Designing a minibinder against Halomonas glucose-inhibited division protein B

The site on glucose-inhibited division protein B from Halomonas poses a mixed chemical problem. Its strands and loops set aromatic rings beside acidic and basic side chains, so a binder has to cover nonpolar surface while accommodating charges of both signs. The binder here is a helical protein of 84 residues. All structures and outcomes below are computed, and none comes from a binding experiment.

Target sequence, possibly a single domain: MVVLALLALTACSDREEKVRQATLAVLVNQAEQLDGSRVATQGVVRHFEDPLHYWIEDEDLNRVEIFPHERIAPHLGETVRVVGVFEYSSAEGRRVTLESVEPIKTP

Starting design: DYRFESARDEELFRQLVEKYGSLLALFESDPFRSLAEGVAAKRGLGDKAPEDLSEEQLDQILRVAYQKHRETYGEREILAILAQ

Modelled complex:
Amino acid sequence: MVVLALLALTACSDREEKVRQATLAVLVNQAEQLDGSRVATQGVVRHFEDPLHYWIEDEDLNRVEIFPHERIAPHLGETVRVVGVFEYSSAEGRRVTLESVEPIKTP
Amino acid sequence: DYRFESARDEELFRQLVEKYGSLLALFESDPFRSLAEGVAAKRGLGDKAPEDLSEEQLDQILRVAYQKHRETYGEREILAILAQ
């Protein structure tokens, strides 16, 4: 009968760096709260060419710019999952600086 | 009617309309077209050509599109557009 103590929990789970899962809607609506957080999100890659911007968007036109351009540009038109640092300011808007990007298929 | 909470946004929006010459021209501009079309669709106006929208409809659509643009790309991008 040694079951109880073993579940004391948590076993030293490492709580190393956390990636916050957030939809684009959450990033748009809670940008100030999430500023500086490492996030995982997804959307369709779009761009303007002049001036050059890349962003991801959902069907509600929630948008977050993606940097650096050279890492996101190959995914133009694709749905991607991105992980990176989210930042927001009134001067620069909403952006994610990529740590990773990968294409996904949406149903 | 949509109305900006900031006098700064009212001024910048007015300058954008002046720069492009009309609400219709702003709707069709490269920086704003996709947002304006999306806003129009959400308002049930996606089946209309922009030329068939009233001035009031264009103004309301474009004020929302302006706000989405500024929130996404920042005020710096609005100023860059105006400087072109």
């Amino acid at each position: 009968m040694v079951v109880l103590a073993l579940l004391a929990l948590t076993a030293c789970s490492d709580r190393e760096e956390k990636v916050r899962q957030a939809t684009l809607a959450v990033l748009v609506n809670q940008a100030e709260q999430l500023d500086g957080s490492r996030v995982a999100t997804q959307g369709v890659v779009r761009h303007f060419e002049d001036p050059l911007h890349y962003w991801i968007e959902d069907e509600d036109l929630n948008r977050v710019e993606i940097f650096p351009h050279e890492r996101i540009a190959p995914h133009l038109g694709e749905t991607v999952r991105v992980v990176g640092v989210f930042e927001y300011s009134s001067a620069e808007g909403r952006r994610v600086t990529l740590e990773s990007v990968e294409p996904i298929k949406t149903p | 009617d949509y109305r900006f909470e900031s006098a700064r946004d009212e001024e910048l929006f007015r300058q954008l309309v002046e720069k492009y010459g009309s609400l219709l021209a702003l709707f069709e501009s490269d920086p704003f077209r996709s947002l304006a079309e999306g806003v129009a669709a959400k308002r049930g106006l996606g089946d209309k050509a922009p030329e068939d929208l009233s001035e009031e409809q264009l103004d309301q659509i474009l004020r929302v599109a302006y706000q989405k643009h500024r929130e996404t790309y920042g005020e710096r991008e609005i100023l860059a557009i105006l400087a072109q």

Each round is compared with the baseline, the best design so far. Replacements are always in the binder.

Round 1 makes E71L in helix 4, where the binder's Glu71 hydrogen-bonds through its backbone to the target's Arg94. Predicted affinity is about the same, and the baseline stays. Leucine keeps the bond, which needs no particular side chain.

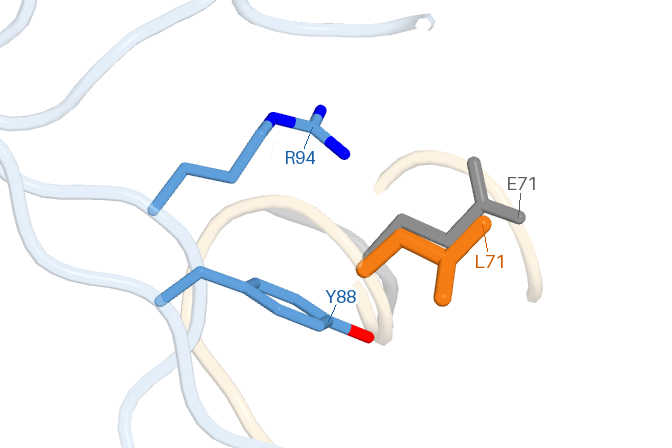
E71L near the target's Tyr88 and Arg94, with the old side chain gray, the new one orange and target residues blue. In every panel, a dashed line is a polar contact in that particular model; the text counts only contacts that most of the models share.

Round 2 tries T72E. The binder's Thr72 rests against the target's Arg63 and hydrogen-bonds to Arg94, including backbone to backbone. The variant underperforms badly in silico, and no reliable pose emerges. A longer, charged side chain may not fit so close to the target's backbone and Glu65.

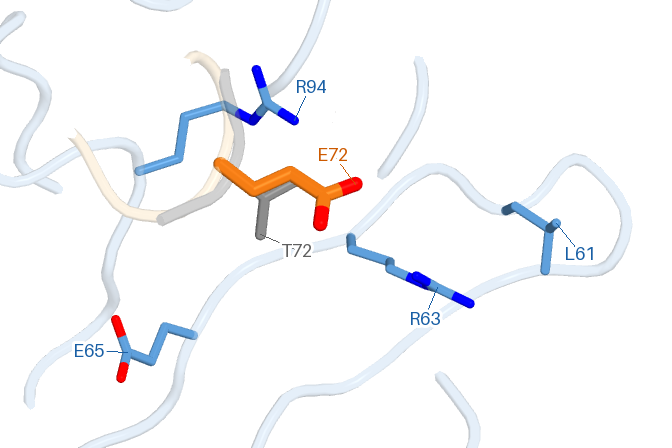
T72E with the target's Leu61, Arg63, Glu65 and Arg94.

Round 3 combines E71K+Y73P+R76Y+E77K. Besides Glu71, this replaces Tyr73, which lies against the target's Phe48, His53, Trp55 and Glu65 and hydrogen-bonds to Arg63; Arg76, which engages target Ala91 and Glu92; and Glu77, which hydrogen-bonds to target His53. Predicted affinity decreases sharply, and the binder cannot be placed with confidence. Proline removes a ring and could distort helix 4, but no replacement can be singled out.

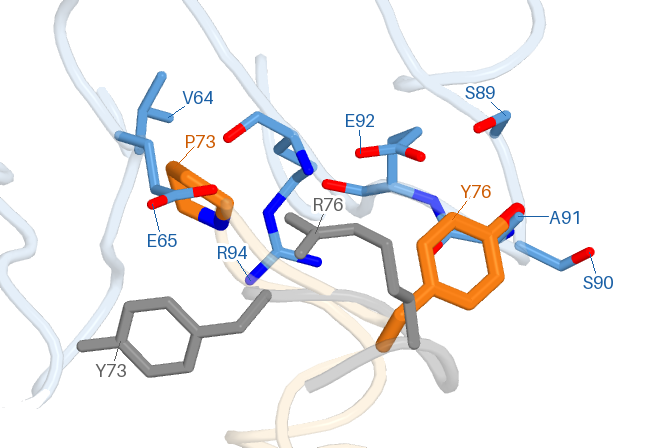
Y73P and R76Y, laid onto the earlier design's pose, with the target's Glu65, Ala91, Glu92 and Arg94.

Round 4 revisits Glu71 and its backbone bond to target Arg94 with E71V. The modelled interface is essentially no better or worse. Valine keeps the bond and leans on Arg94, while binder Thr72 loses a hydrogen bond to that arginine.

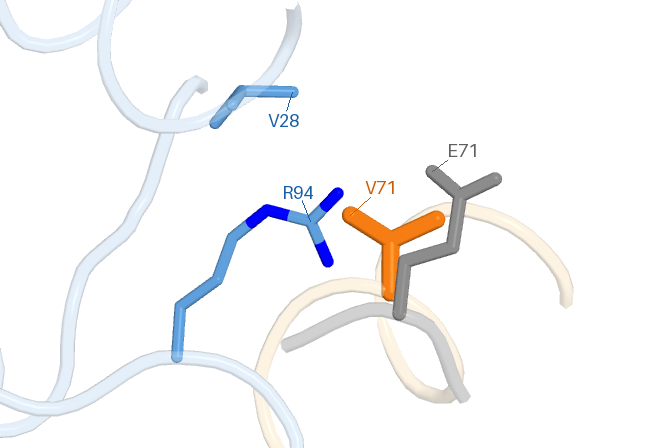
E71V with the target's Val28 and Arg94.

Round 5, Y73F, removes the hydroxyl that links the binder's Tyr73 to the target's Arg63. The modelled interface improves greatly, and this becomes the baseline. The ring still meets target Phe48, His53, Trp55 and Glu65, and binder Pro31 and His69 now reach Phe48. Burying the hydroxyl probably cost more than its hydrogen bond repaid.

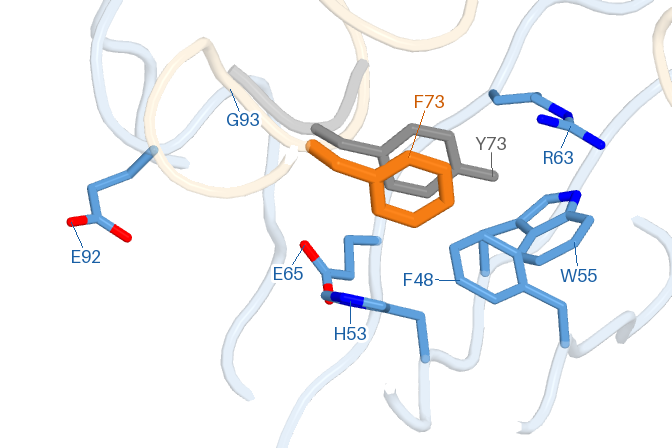
Y73F among the target's Phe48, His53, Trp55, Arg63 and Glu65.

Round 6 reverses a charge in helix 5 with E77K, where Glu77 now sits against the target's Pro51 and His53. Predicted affinity hardly moves, so the replacement is not kept. Lysine retains both contacts and adds a salt bridge to target Glu65, perhaps offset by packing lost elsewhere on Phe48 and Leu61.

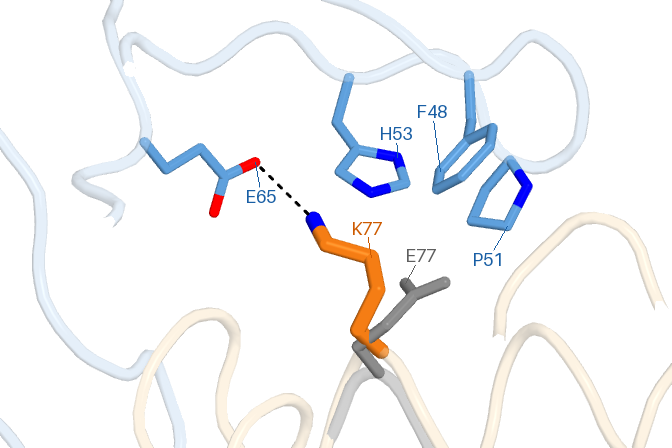
E77K with the target's Pro51, His53 and Glu65.

Round 7 tests F73H, changing the ring that faces the target's Phe48, His53, Trp55 and Glu65. The modelled interface deteriorates severely. Histidine hydrogen-bonds to Glu65 but no longer packs against His53, suggesting that a smaller, polar ring suits this pocket poorly.

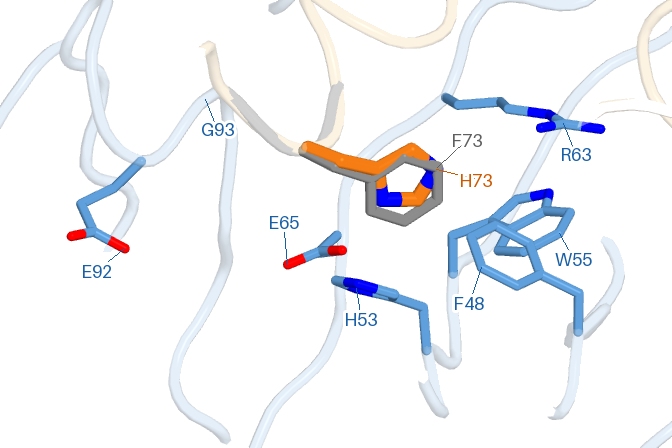
F73H among the target's Phe48, His53, Trp55 and Glu65.

Round 8 makes Q84K at the binder's C-terminus, which only grazes the target's Asp50 and Pro51. The variant underperforms in silico. Lysine forms a salt bridge with Asp50, so the contacts do not explain the decline.

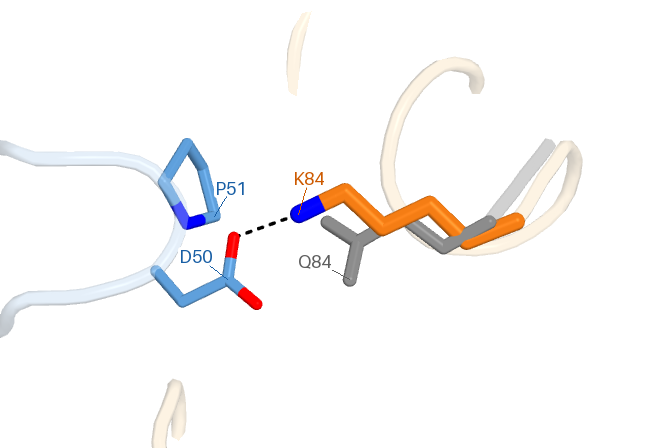
Q84K beside the target's Asp50 and Pro51.

Round 9 applies K68R+T72L+E77D+Q84H. Lys68 touches target Leu61, Thr72 meets Arg63 and Arg94, and Glu77 and Gln84 lie near Pro51. Predicted affinity decreases by a wide margin. Leu72 spreads onto target Val64 and Glu65 and Asp77 hydrogen-bonds to His53, but Arg68 finds no lasting partner, and binder Leu35 and Lys42 let go of Leu61 and Asp60. Bulk at position 72 may shift the binder, though it is not tested alone.

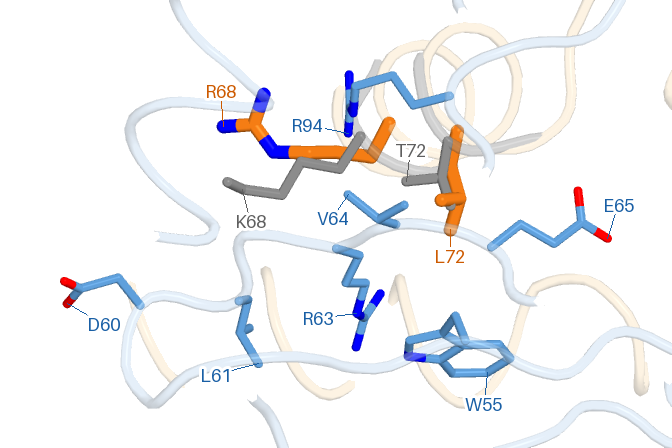
T72L and K68R with the target's Asp60, Leu61, Arg63, Val64 and Glu65.

Round 10 is V39M+E71V+T72S+F73Y. In the baseline, Val39 brushes target Leu61, Glu71 forms a salt bridge with Arg94, Thr72 lies on Arg63, and Phe73 fills the aromatic pocket. The result strongly underperforms in silico. Met39 packs against Leu61, Val71 gives up the salt bridge, and Ser72 and Tyr73 both hydrogen-bond to Arg63. Restoring the hydroxyl is a plausible cause, given round 5, but the others may contribute.

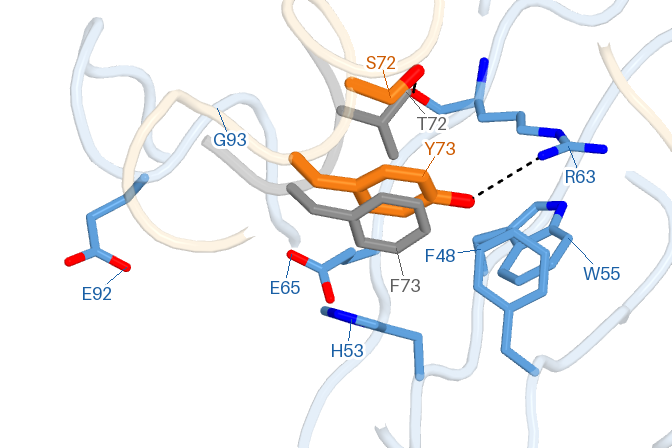
F73Y and T72S with the target's Phe48, His53, Trp55 and Arg63.

Round 11 introduces K42L in helix 3, where Lys42 forms a salt bridge with the target's Asp60. Predicted affinity holds level, and the baseline is unchanged. Leucine lies against Asp60 and Leu61, so packing seems able to stand in for the charge pair.

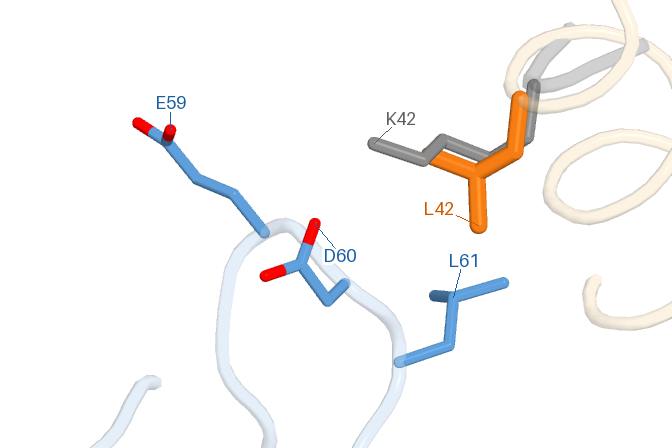
K42L near the target's Glu59, Asp60 and Leu61.

Round 12 combines K42Q+E71V+F73Y+R76Y, replacing the pocket phenylalanine and the binder's salt-bridge partners for target Asp60, Arg94 and Glu92. The modelled interface deteriorates drastically, leaving no trustworthy pose. The returning hydroxyl and the lost charges could both matter.

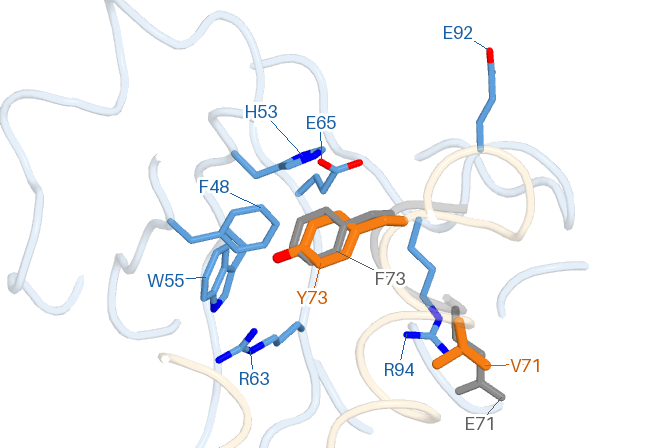
F73Y and E71V with the target's Phe48, His53, Trp55 and Arg94.

Round 13, F73I, puts a branched aliphatic side chain where the binder's ring contacts target Phe48, His53, Trp55 and Glu65. Predicted affinity decreases steeply. Isoleucine misses Trp55, which suggests that hydrophobicity alone is not enough.

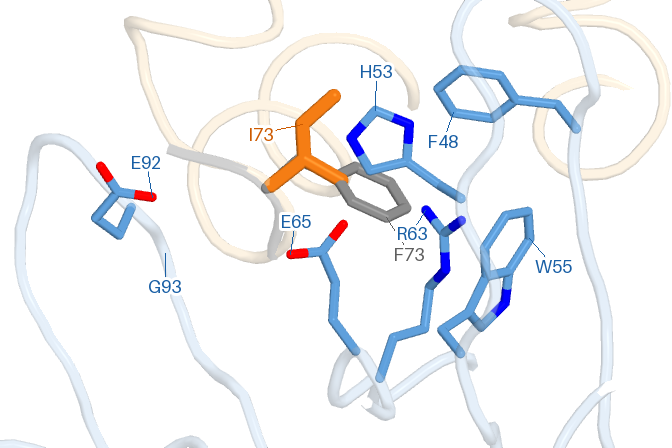
F73I among the target's Phe48, His53, Trp55 and Glu65.

Round 14 replaces the same ring with a longer, flexible side chain through F73M. In silico, it underperforms the baseline by far. Methionine also reaches target Phe48, His53 and Glu65 but not Trp55. A flat aromatic face is probably needed to span the pocket.

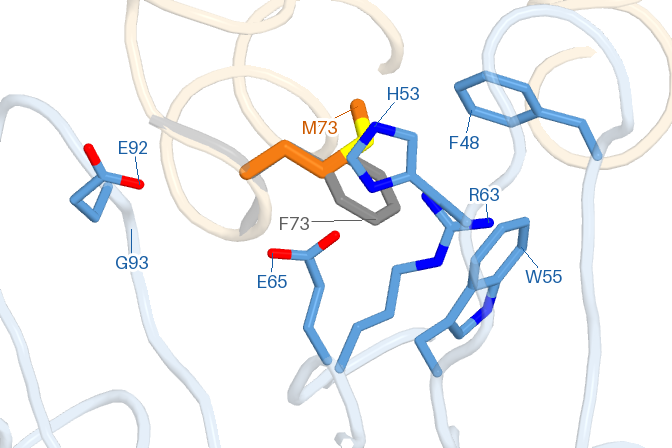
F73M among the target's Phe48, His53, Trp55 and Glu65.

Round 15 makes E71Y, changing the binder glutamate paired with the target's Arg94. The variant performs about equally in silico and is set aside. Tyr71 holds Arg94 through backbone hydrogen bonds, so the salt bridge appears dispensable.

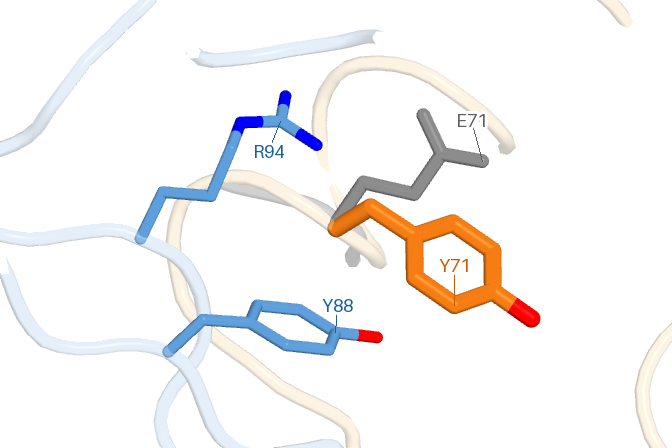
E71Y near the target's Tyr88 and Arg94.

Round 16 tries V39Q in helix 3, where valine only skims the target's Leu61. There is no clear change in predicted affinity. Glutamine makes no persistent target contact, consistent with a peripheral position.

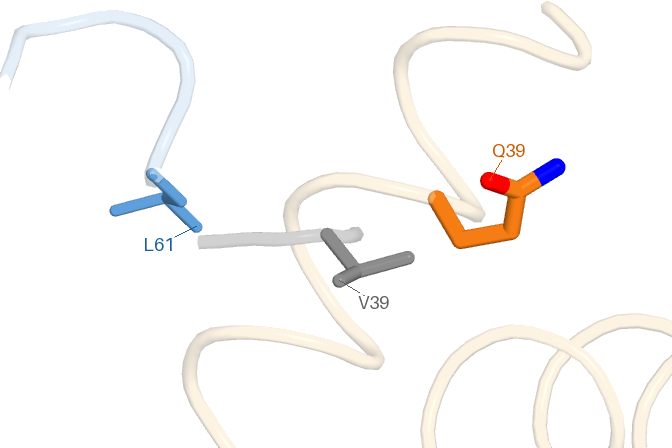
V39Q near the target's Leu61.

Round 17 applies D30E+S34D+Q67M+E77K. Asp30, in a binder loop, hydrogen-bonds to the backbone of target Glu49 and Asp50. Ser34 grazes Arg63, Gln67 has no steady partner, and Glu77 rests on Pro51 and His53. The combination outperforms the baseline in silico and succeeds it. Asp34 forms a salt bridge with Arg63 and Lys77 with Glu65, while Glu30 brushes Phe48 and Met67 stays off the target. Charge complementarity is a likely reason, but E77K alone was neutral and the others are not isolated.

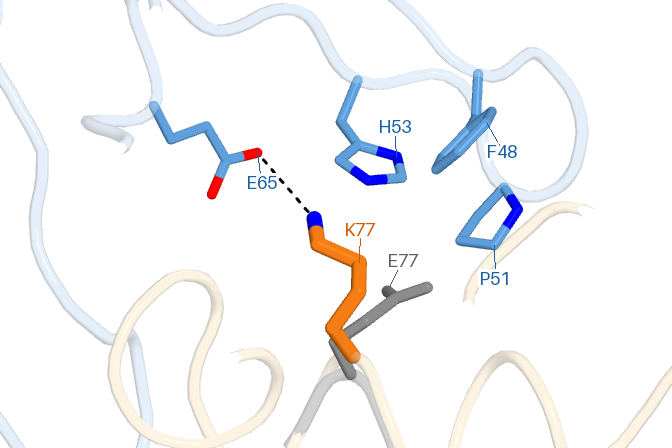
E77K with the target's Phe48, Pro51, His53 and Glu65.

Round 18 makes A80W in helix 5, where alanine now sits against the target's Pro51. The modelled interface deteriorates, and the baseline stays. Tryptophan still touches Pro51, but binder Asp34 loses its salt bridge to Arg63 and Gln84 leaves Asp50. The large ring may nudge the binder out of position.

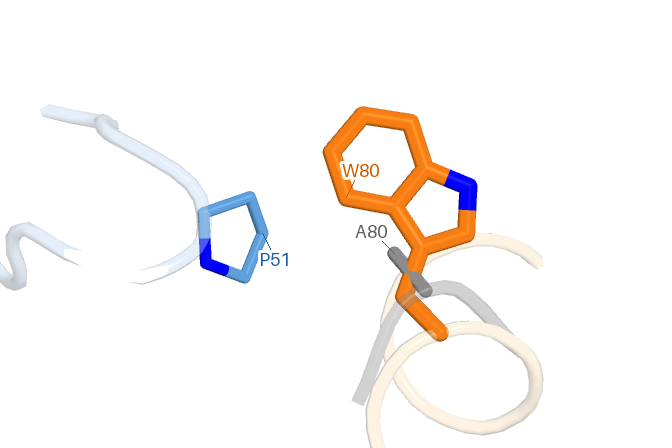
A80W beside the target's Pro51.

Round 19 tests P31D at a binder loop residue in faint contact with the target's Phe48. Predicted affinity increases, and the replacement is kept. Aspartate only grazes Phe48 and Asp50, which does not explain the gain. Binder Asp34 now pairs with target Arg46 as well as Arg63, so the effect may be indirect.

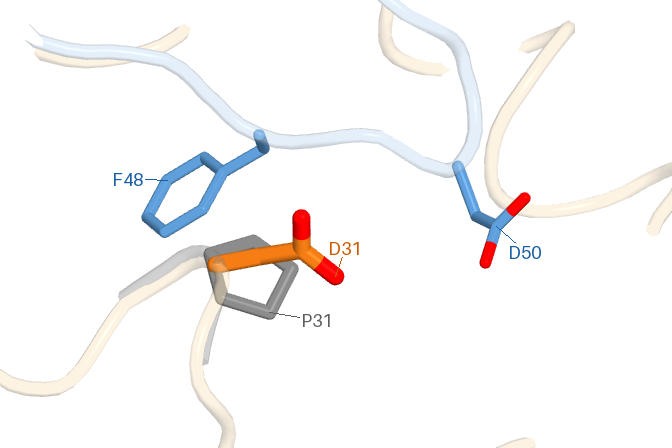
P31D with the target's Phe48 and Asp50.

The best design overall carries D30E+P31D+S34D+Q67M+Y73F+E77K. It far outperforms the starting design in silico, and its interface is predicted with confidence.

Final sequence: DYRFESARDEELFRQLVEKYGSLLALFESEDFRDLAEGVAAKRGLGDKAPEDLSEEQLDQILRVAYMKHRETFGERKILAILAQ

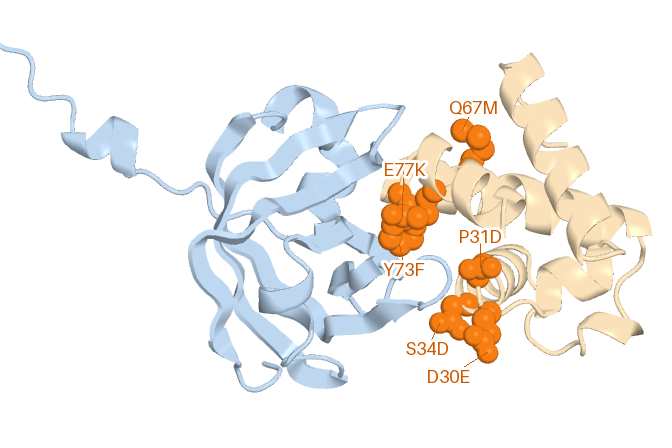
The final complex, with the target pale blue, the binder pale orange and side chains that differ from the start as orange spheres.

The predictions favor, above all, phenylalanine at binder position 73, against the target's His53, Trp55 and Glu65. Tyrosine, histidine, isoleucine and methionine all fare far worse there. Threonine is the safest choice at 72, where it rests on target Arg63 and bonds to Arg94. Binder Glu75 and Arg76 continue the backbone pairing along target Ser90 and Ala91, with Arg76 also forming a salt bridge to Glu92.

Around this core, the favored design places an acid at 34 facing target Arg46 and Arg63, leucine at 35 on Leu61, lysine at 77 facing Glu65, and a small residue at 80 against Pro51. Aspartate is preferred to proline at 31, while positions 39, 42 and 71 tolerate the single replacements tried. The predictions argue against glutamate at 72, tryptophan at 80 and lysine at 84, and against assuming that an added hydrogen bond or salt bridge is a gain.